Changes to a helical minibinder against Rhodobacterales acetolactate synthase

The target is a Rhodobacterales protein annotated as acetolactate synthase, possibly a single domain of it. Its site is a strand surface bordered by loops and a helix, with exposed aromatic side chains among charged ones.

Target sequence: MAPAPALYATTAVDAIRTPSGLTVTFHDVVTDAPGLGLAYRFRFVAPDLDPAADYVTTEADLVWLCHAFALPRLAEIGPAPDRIMISLADRPVPFGETAPEAVQFFEAYALQGTECVWQGF

The starting design is a 69-residue minibinder that meets the site with two helices: QDERRDADRAAERASLEILYEQLQQSLQRLIRQLQKVSSDDDEIAEHLKKRIRILIKDLQILYELLRAI

A model of the two together, with the target as the first chain:
Amino acid sequence: MAPAPALYATTAVDAIRTPSGLTVTFHDVVTDAPGLGLAYRFRFVAPDLDPAADYVTTEADLVWLCHAFALPRLAEIGPAPDRIMISLADRPVPFGETAPEAVQFFEAYALQGTECVWQGF
Amino acid sequence: QDERRDADRAAERASLEILYEQLQQSLQRLIRQLQKVSSDDDEIAEHLKKRIRILIKDLQILYELLRAI
Repeated sequence: MAPAPALYATTAVDAIRTPSGLTVTFHDVVTDAPGLGLAYRFRFVAPDLDPAADYVTTEADLVWLCHAFALPRLAEIGPAPDRIMISLADRPVPFGETAPEAVQFFEAYALQGTECVWQGF
Repeated sequence: QDERRDADRAAERASLEILYEQLQQSLQRLIRQLQKVSSDDDEIAEHLKKRIRILIKDLQILYELLRAI
């Protein structure tokens, strides 16, 4: 097992349309192990992200990205994760930076069979 | 070898700090949404309250982990 993952999509340039109508592009995948198990963090960029968007609408978009984008790609990354994390930002954010000026939405999902399930972290 | 262990520990701390901040932002968004919910929408309010309670517990766990390193 090679836990130093260099796996990330470098050419995923096609726009993705979420259920709310938001246009996003895939940025990268980071393998993350925050002391609580293996996590894959799928990071997306949406320049039109509205900082005032309501939680229910935006969380529906994030869980959809987990199902529609992340789940089909897990085999390319590595072992089955404990968590799939989805982040959406209005601009690219370097990993390891908090970027408090960026609009960012985040959710973590447990992988239960073939489903992304919100149950906290 | 010692430098690798220090770098691994620093990376783990940075990852936990990012997760902590992201969960705080999600919690803040949930609380703001709950404040907007109509008094007639008890089912939606209870759903949001349940997630808020879960995130508060997660944040407490992360806080204790961060204090330990």

All structures here are computed, and whether a change strengthens, weakens or preserves binding is decided by calculation rather than measurement. Every change is in the binder. Each mutant is made from, and compared with, the current lead, initially the starting design.

(1) Changing isoleucine 18 to asparagine, arginine 29 to isoleucine and arginine 51 to histidine is predicted to be severely damaging. In the current lead, Ile18 and Arg29 of the first helix touch the target's Phe95 and Gly96, and its Tyr55, Thr58 and Phe105, respectively. Arg51 of the second helix engages target Tyr55, Glu59 and Trp118. The mutant has no reliable pose, and the three effects cannot be separated.

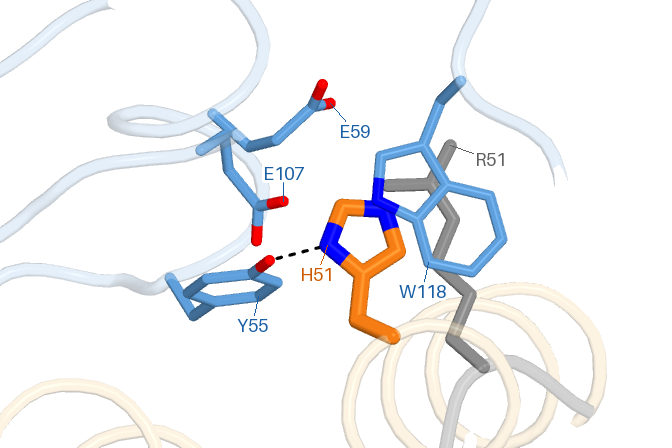
Arginine 51 to histidine beside target Tyr55, Glu59, Glu107 and Trp118, with the old side chain gray, the new one orange and target residues blue. Each close-up shows one of several predicted models, with close polar atoms joined by dashes; a bond that most other predictions lack is treated as absent in the text.

(2) With arginine 51 to histidine alone, predicted affinity is far lower. Arg51 hydrogen-bonds to the target's Tyr55, forms a salt bridge with Glu59 and lies against Trp118. Histidine is shorter and mostly uncharged, so it probably cannot span these partners, and no convincing complex forms.

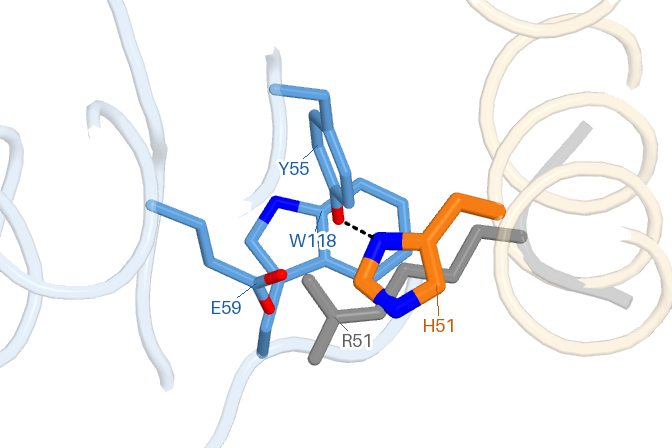
Arginine 51 to histidine, with target Tyr55, Glu59 and Trp118.

(3) A mutant combining serine 26 to leucine, glutamine 33 to lysine and lysine 36 to phenylalanine underperforms badly in silico. Along the first helix, Ser26 hydrogen-bonds to the backbone of target Phe106, Gln33 bonds to that of Tyr55, and Lys36 only grazes Ala52. Leucine cannot replace the serine's bond, but with the placement now uncertain, no single cause is evident.

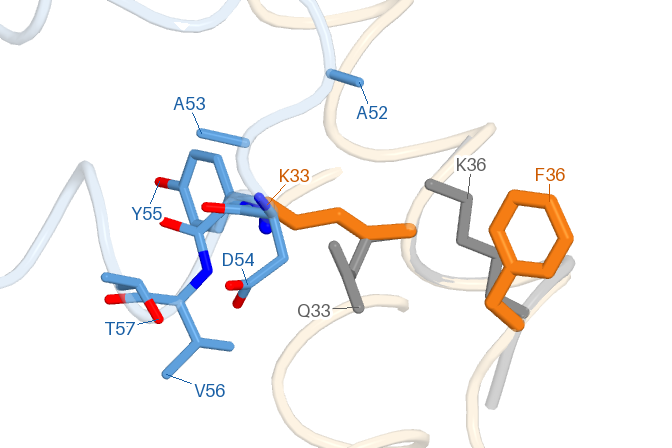
Glutamine 33 to lysine and lysine 36 to phenylalanine, overlaid on the earlier pose near target Ala52, Asp54 and Tyr55.

(4) On changing leucine 16 to isoleucine, isoleucine 18 to valine and leucine 23 to phenylalanine, the modelled interface deteriorates sharply. The original first-helix residues rest on target Pro34, on Phe95 and Gly96, and on Phe106, respectively. All the replacements are hydrophobic, yet the binder no longer docks convincingly. The contacts do not reveal why.

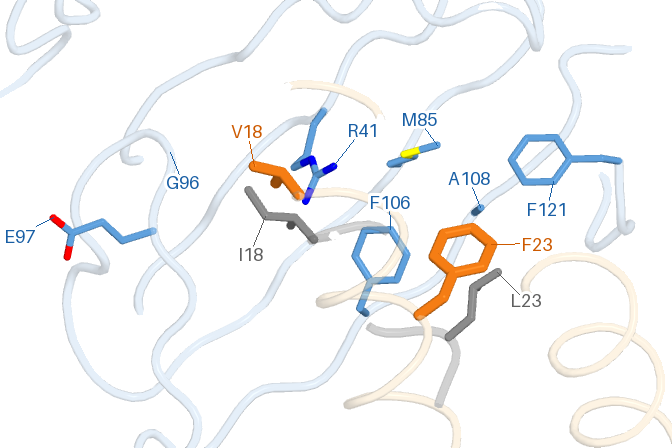
Leucine 23 to phenylalanine and isoleucine 18 to valine, with target Gly96, Phe106, Ala108 and Phe121.

(5) Serine 15 to leucine is predicted to be tolerated, with essentially no change. This first-helix position trades a hydrogen bond to the target's Asp32 for packing against Asp32 and Phe95, and the two may roughly cancel. The starting design remains the current lead.

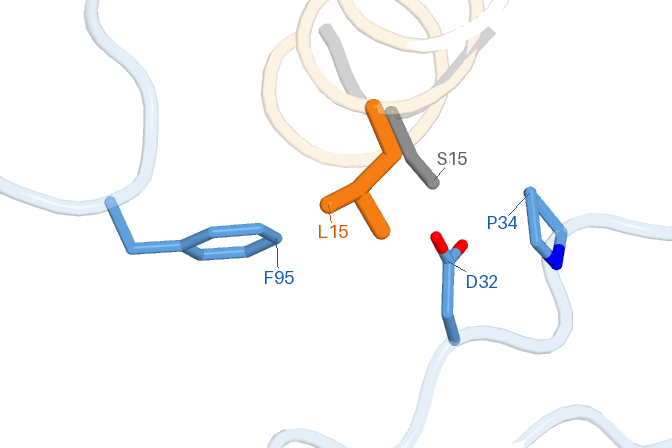
Serine 15 to leucine, with target Asp32, Pro34 and Phe95.

(6) When glutamine 22 is changed to aspartate, predicted affinity is higher. Midway along the first helix, a hydrogen bond to the target's Arg41 becomes a salt bridge, while packing against Phe106 persists. Pairing a negative charge with the arginine is the likely benefit. This mutant becomes the current lead, and Asp22 is carried forward.

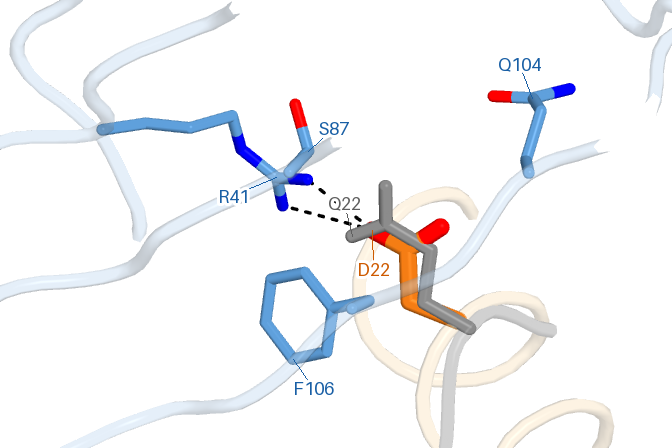
Glutamine 22 to aspartate, with target Arg41, Gln104 and Phe106.

(7) Leucine 19 to tyrosine, serine 26 to leucine and arginine 29 to histidine give a mutant that is far inferior by the score. In the current lead, Leu19 of the first helix nestles among target Met85, Phe106 and Phe121. Tyrosine may crowd that space, but Ser26 also loses its hydroxyl and Arg29 its reach. No dependable pose remains to distinguish these possibilities.

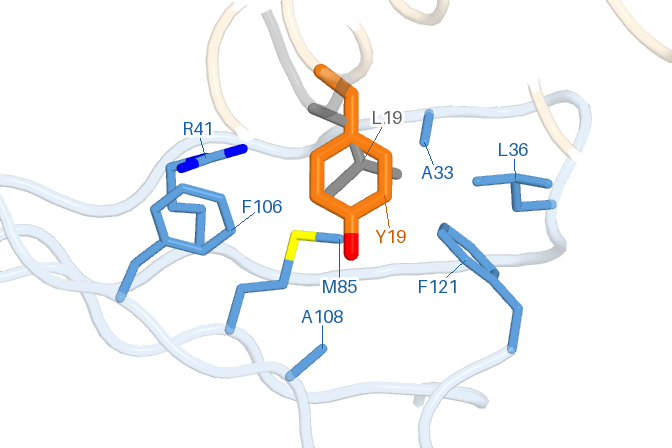
Leucine 19 to tyrosine, with target Leu36, Met85, Phe106 and Phe121.

(8) Changing glutamate 12 to phenylalanine, serine 15 to alanine and aspartate 22 to glutamate lowers predicted affinity. Phe12, early in the first helix, adds target Gly35 to an existing Pro34 contact, while Ala15 gives up the hydrogen bond to Asp32. Glu22 retains the salt bridge with Arg41. Binder Leu19 leaves target Met85 and binder Asp58 leaves Gly120, suggesting a small shift that cannot be assigned to one change.

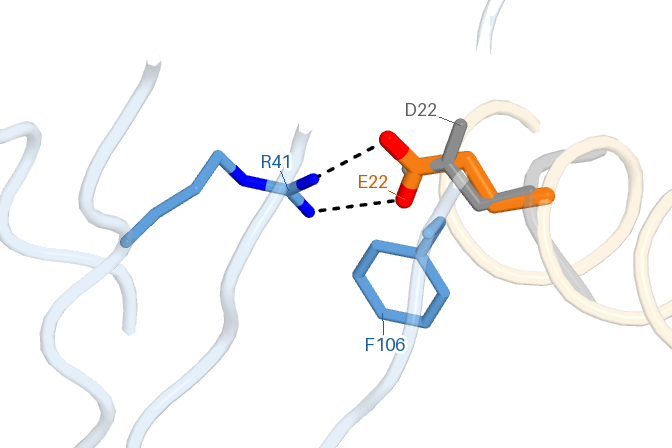
Aspartate 22 to glutamate, with target Arg41 and Phe106.

(9) Leucine 19 to glutamate is predicted to be highly damaging. The change puts a carboxylate where leucine meets the target's Met85, Phe106 and Phe121. Stripping water from a charge in such nonpolar surroundings is costly, which plausibly explains why no stable placement is found.

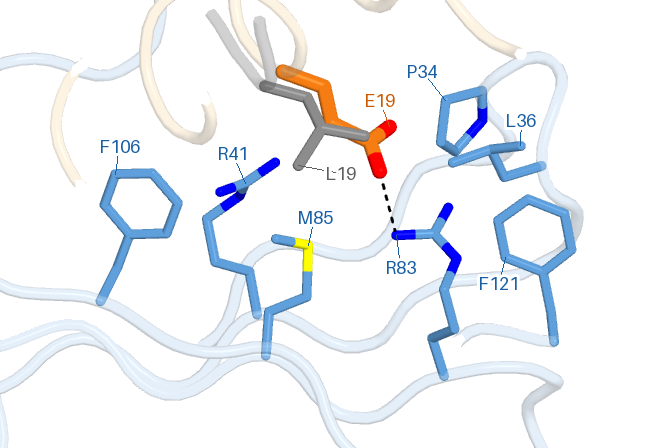
Leucine 19 to glutamate, with target Arg41, Met85, Phe106 and Phe121.

(10) With leucine 19 to lysine, leucine 23 to arginine and arginine 51 to lysine, the modelled interface deteriorates drastically. Both leucines normally cover the target's Phe106, so two positive charges now face a hydrophobic patch, close to target Arg41. Lys51 preserves the charge that pairs with Glu59. The leucine replacements are the likelier culprits, although the mutant has no trustworthy pose to confirm this.

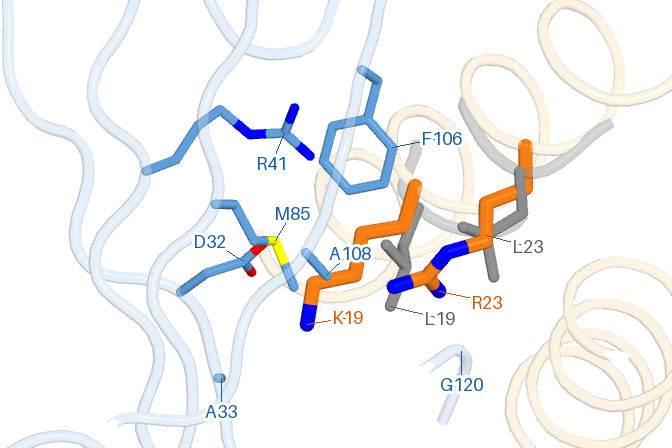
Leucine 19 to lysine and leucine 23 to arginine, with target Arg41, Met85 and Phe106.

(11) The mutant with isoleucine 18 to glutamine, leucine 23 to tyrosine and arginine 29 to histidine outperforms the current lead in silico. Gln18 stays against target Phe95 and adds a hydrogen bond to the Gly96 backbone. Tyr23 extends from Phe106 to Ala108 and Phe121. His29 gives up Tyr55 and Thr58, keeps Phe105 and bonds to the Gln104 backbone.

Elsewhere, binder Ser26 gains a bond to target Glu107, and binder Ile61 and Leu62 reach Phe121 as Leu19 leaves it. Broader aromatic packing and new backbone bonds could both contribute, but no change is isolated. His29 also occurs in mutant 7, so it evidently does not cause a lost pose in every setting. All three changes pass into the new current lead.

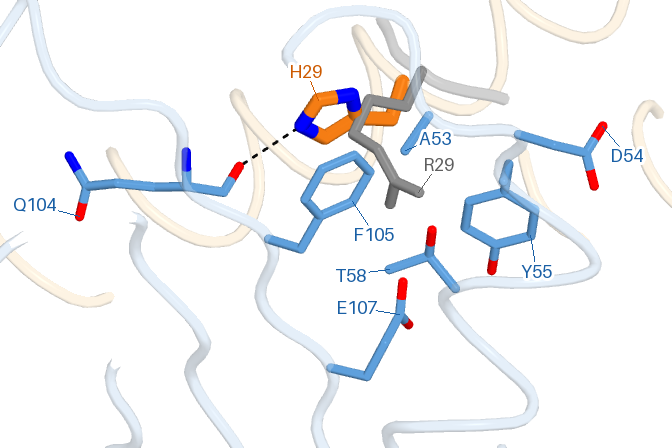
Arginine 29 to histidine, with target Tyr55, Thr58, Gln104 and Phe105.

(12) After changing glutamine 18 to glycine, aspartate 58 to glutamate and isoleucine 61 to valine, predicted affinity is much lower. Glycine removes the side chain that meets target Phe95 and Gly96, and tends to weaken helices. On the second helix, the other changes lengthen one partner of target Phe121 and shorten another. Any of these might underlie the failure to dock reliably.

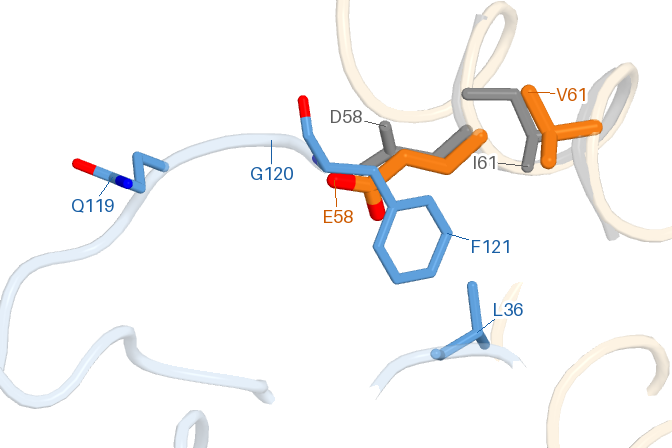
Aspartate 58 to glutamate and isoleucine 61 to valine, overlaid on the earlier pose near target Leu36, Gly120 and Phe121.

(13) Aspartate 58 to serine is inferior by the score. Serine keeps the packing and backbone hydrogen bond with target Phe121 but loses Gly120. Binder Tyr23 also leaves Ala108 and Ser26 loses Glu107, although Leu16 gains target Leu36. Since Phe121 ends the target sequence, one might expect an acid to be awkward here, yet aspartate seems to seat the binder better.

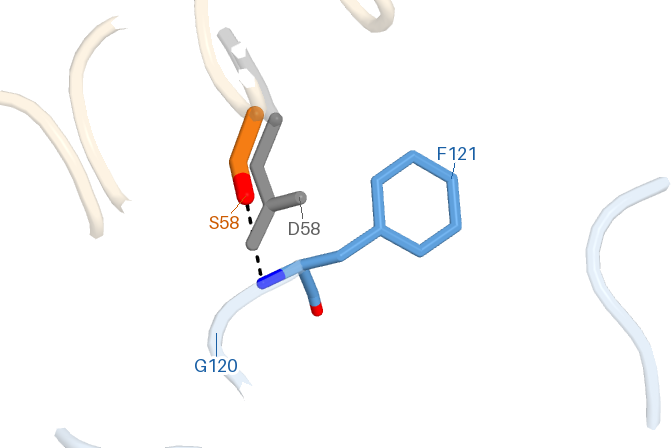
Aspartate 58 to serine, with target Gly120 and Phe121.

(14) The modelled interface deteriorates with serine 15 to histidine. Ser15 now scarcely reaches target Asp32, whereas histidine hydrogen-bonds to it and packs against both Asp32 and Phe95. Binder Arg51 also adds packing on Tyr55. However, binder Ser26, His29 and Gln33 lose their bonds to target Glu107, Gln104 and Asp54, respectively. The local gain apparently comes at a greater cost farther along the helix.

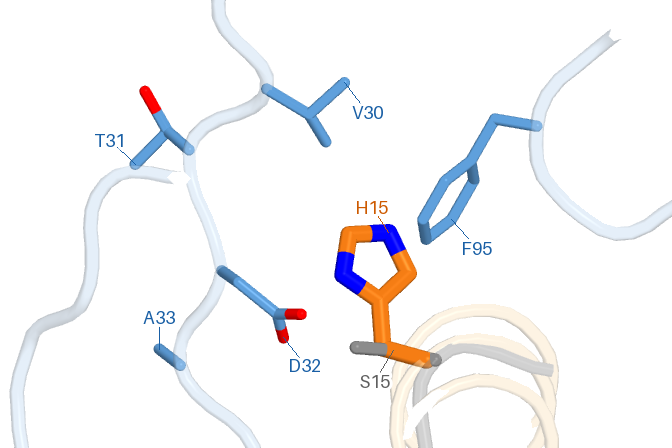
Serine 15 to histidine, with target Thr31, Asp32 and Phe95.

(15) Together, glutamate 21 to arginine, serine 26 to leucine and arginine 51 to lysine underperform in silico. Arg21, on the first helix, exchanges a faint contact with target Thr98 for a bond to the Gly96 backbone. Lys51 retains Tyr55, Glu59 and Trp118 and adds a salt bridge to Glu107, while binder His47 gains Glu59.

Leu26, however, forfeits the serine's bonds to target Phe106 and Glu107, and binder His29 and Gln33 lose theirs to Gln104 and Asp54. These losses may outweigh the gains. The pose survives, which suggests that lysine can fill much of arginine's role at position 51.

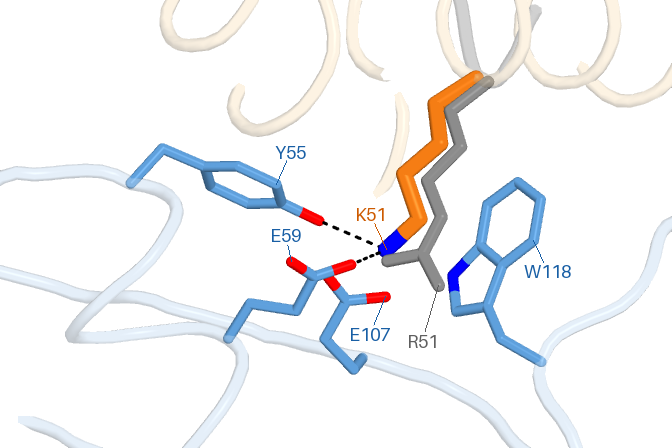
Arginine 51 to lysine, with target Tyr55, Glu59, Glu107 and Trp118.

(16) For arginine 51 to phenylalanine, predicted affinity falls steeply. A ring might suit the target's Tyr55 and Trp118, but it offers neither a hydrogen bond to Tyr55 nor a charge for Glu59. As with histidine, no credible pose results, pointing to a need for a long, positive side chain.

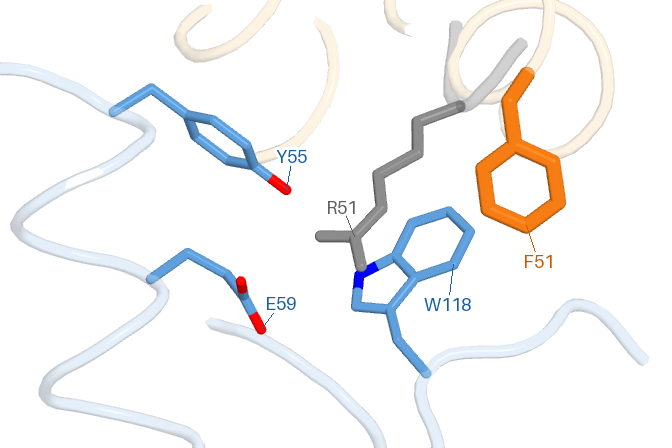
Arginine 51 to phenylalanine, overlaid on the earlier pose with target Tyr55, Glu59 and Trp118.

(17) Glutamate 21 to glutamine performs about equally in silico. Either residue only brushes the target's Thr98, so the charge appears to matter little. Binder Ser26 loses its bond to the Phe106 backbone without an evident penalty. The current lead is retained.

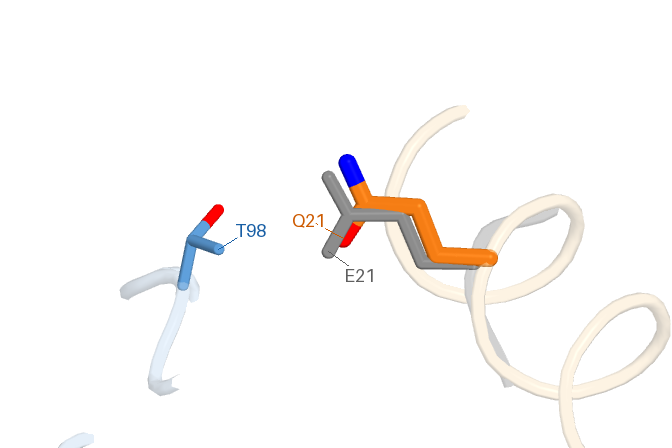
Glutamate 21 to glutamine, with target Thr98.

(18) Leucine 30 to phenylalanine is markedly inferior by the score. Both side chains pack from the first helix against target Tyr55. Binder Gln33 and Lys36 gain backbone bonds to target Ala53 and Ala52, and Glu12 gains Pro34, but His29 and Gln33 lose their bonds to Gln104 and Asp54. The larger ring may displace the helix, though the contacts only partly explain so large a drop.

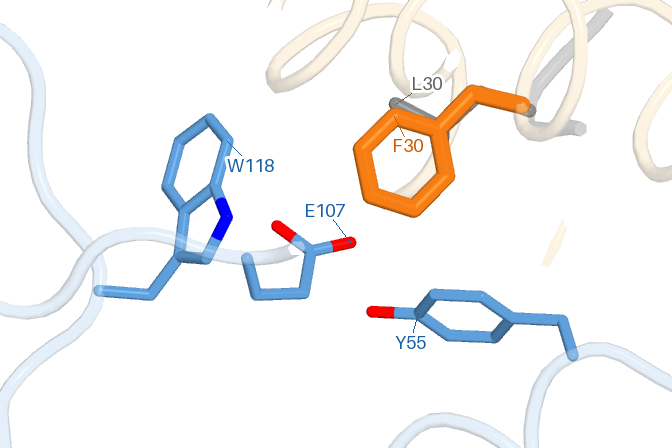
Leucine 30 to phenylalanine, with target Tyr55, Glu107 and Trp118.

The best design overall is mutant 11, carrying Gln18, Asp22, Tyr23 and His29. Its interface is confidently modelled, and its predicted affinity is higher than that of the starting design.

Final sequence: QDERRDADRAAERASLEQLYEDYQQSLQHLIRQLQKVSSDDDEIAEHLKKRIRILIKDLQILYELLRAI

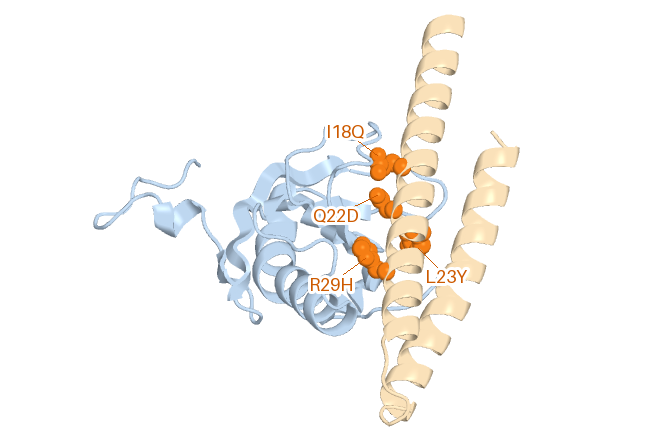
The final complex, with the target pale blue, the binder pale orange and side chains that differ from the start as orange spheres.

The predictions favor a hydrophobic center flanked by well-placed charges. Binder Leu19 and Tyr23 cover target Met85, Phe106 and Phe121, with Ile61 and Leu62 also on Phe121. Binder Leu30 and Leu48 meet Tyr55, and Ile54 and Leu55 meet Trp118, although of these four only Leu30 is tested. The preferred charges are aspartate at binder position 22, opposite target Arg41, and a long positive side chain at 51, opposite Glu59, where arginine is best supported.

The models also favor polar side chains that reach the target's backbone: binder Gln18, Ser26, His29, Gln33 and Asp58. Support for Gln18, Tyr23 and His29 applies to them as a group. Position 21 accepts glutamine and position 15 leucine, without predicted gain. The changes to avoid are a charge at 19, a ring at 51, extra bulk at 30, histidine at 15 and serine at 58, and probably leucine at 26.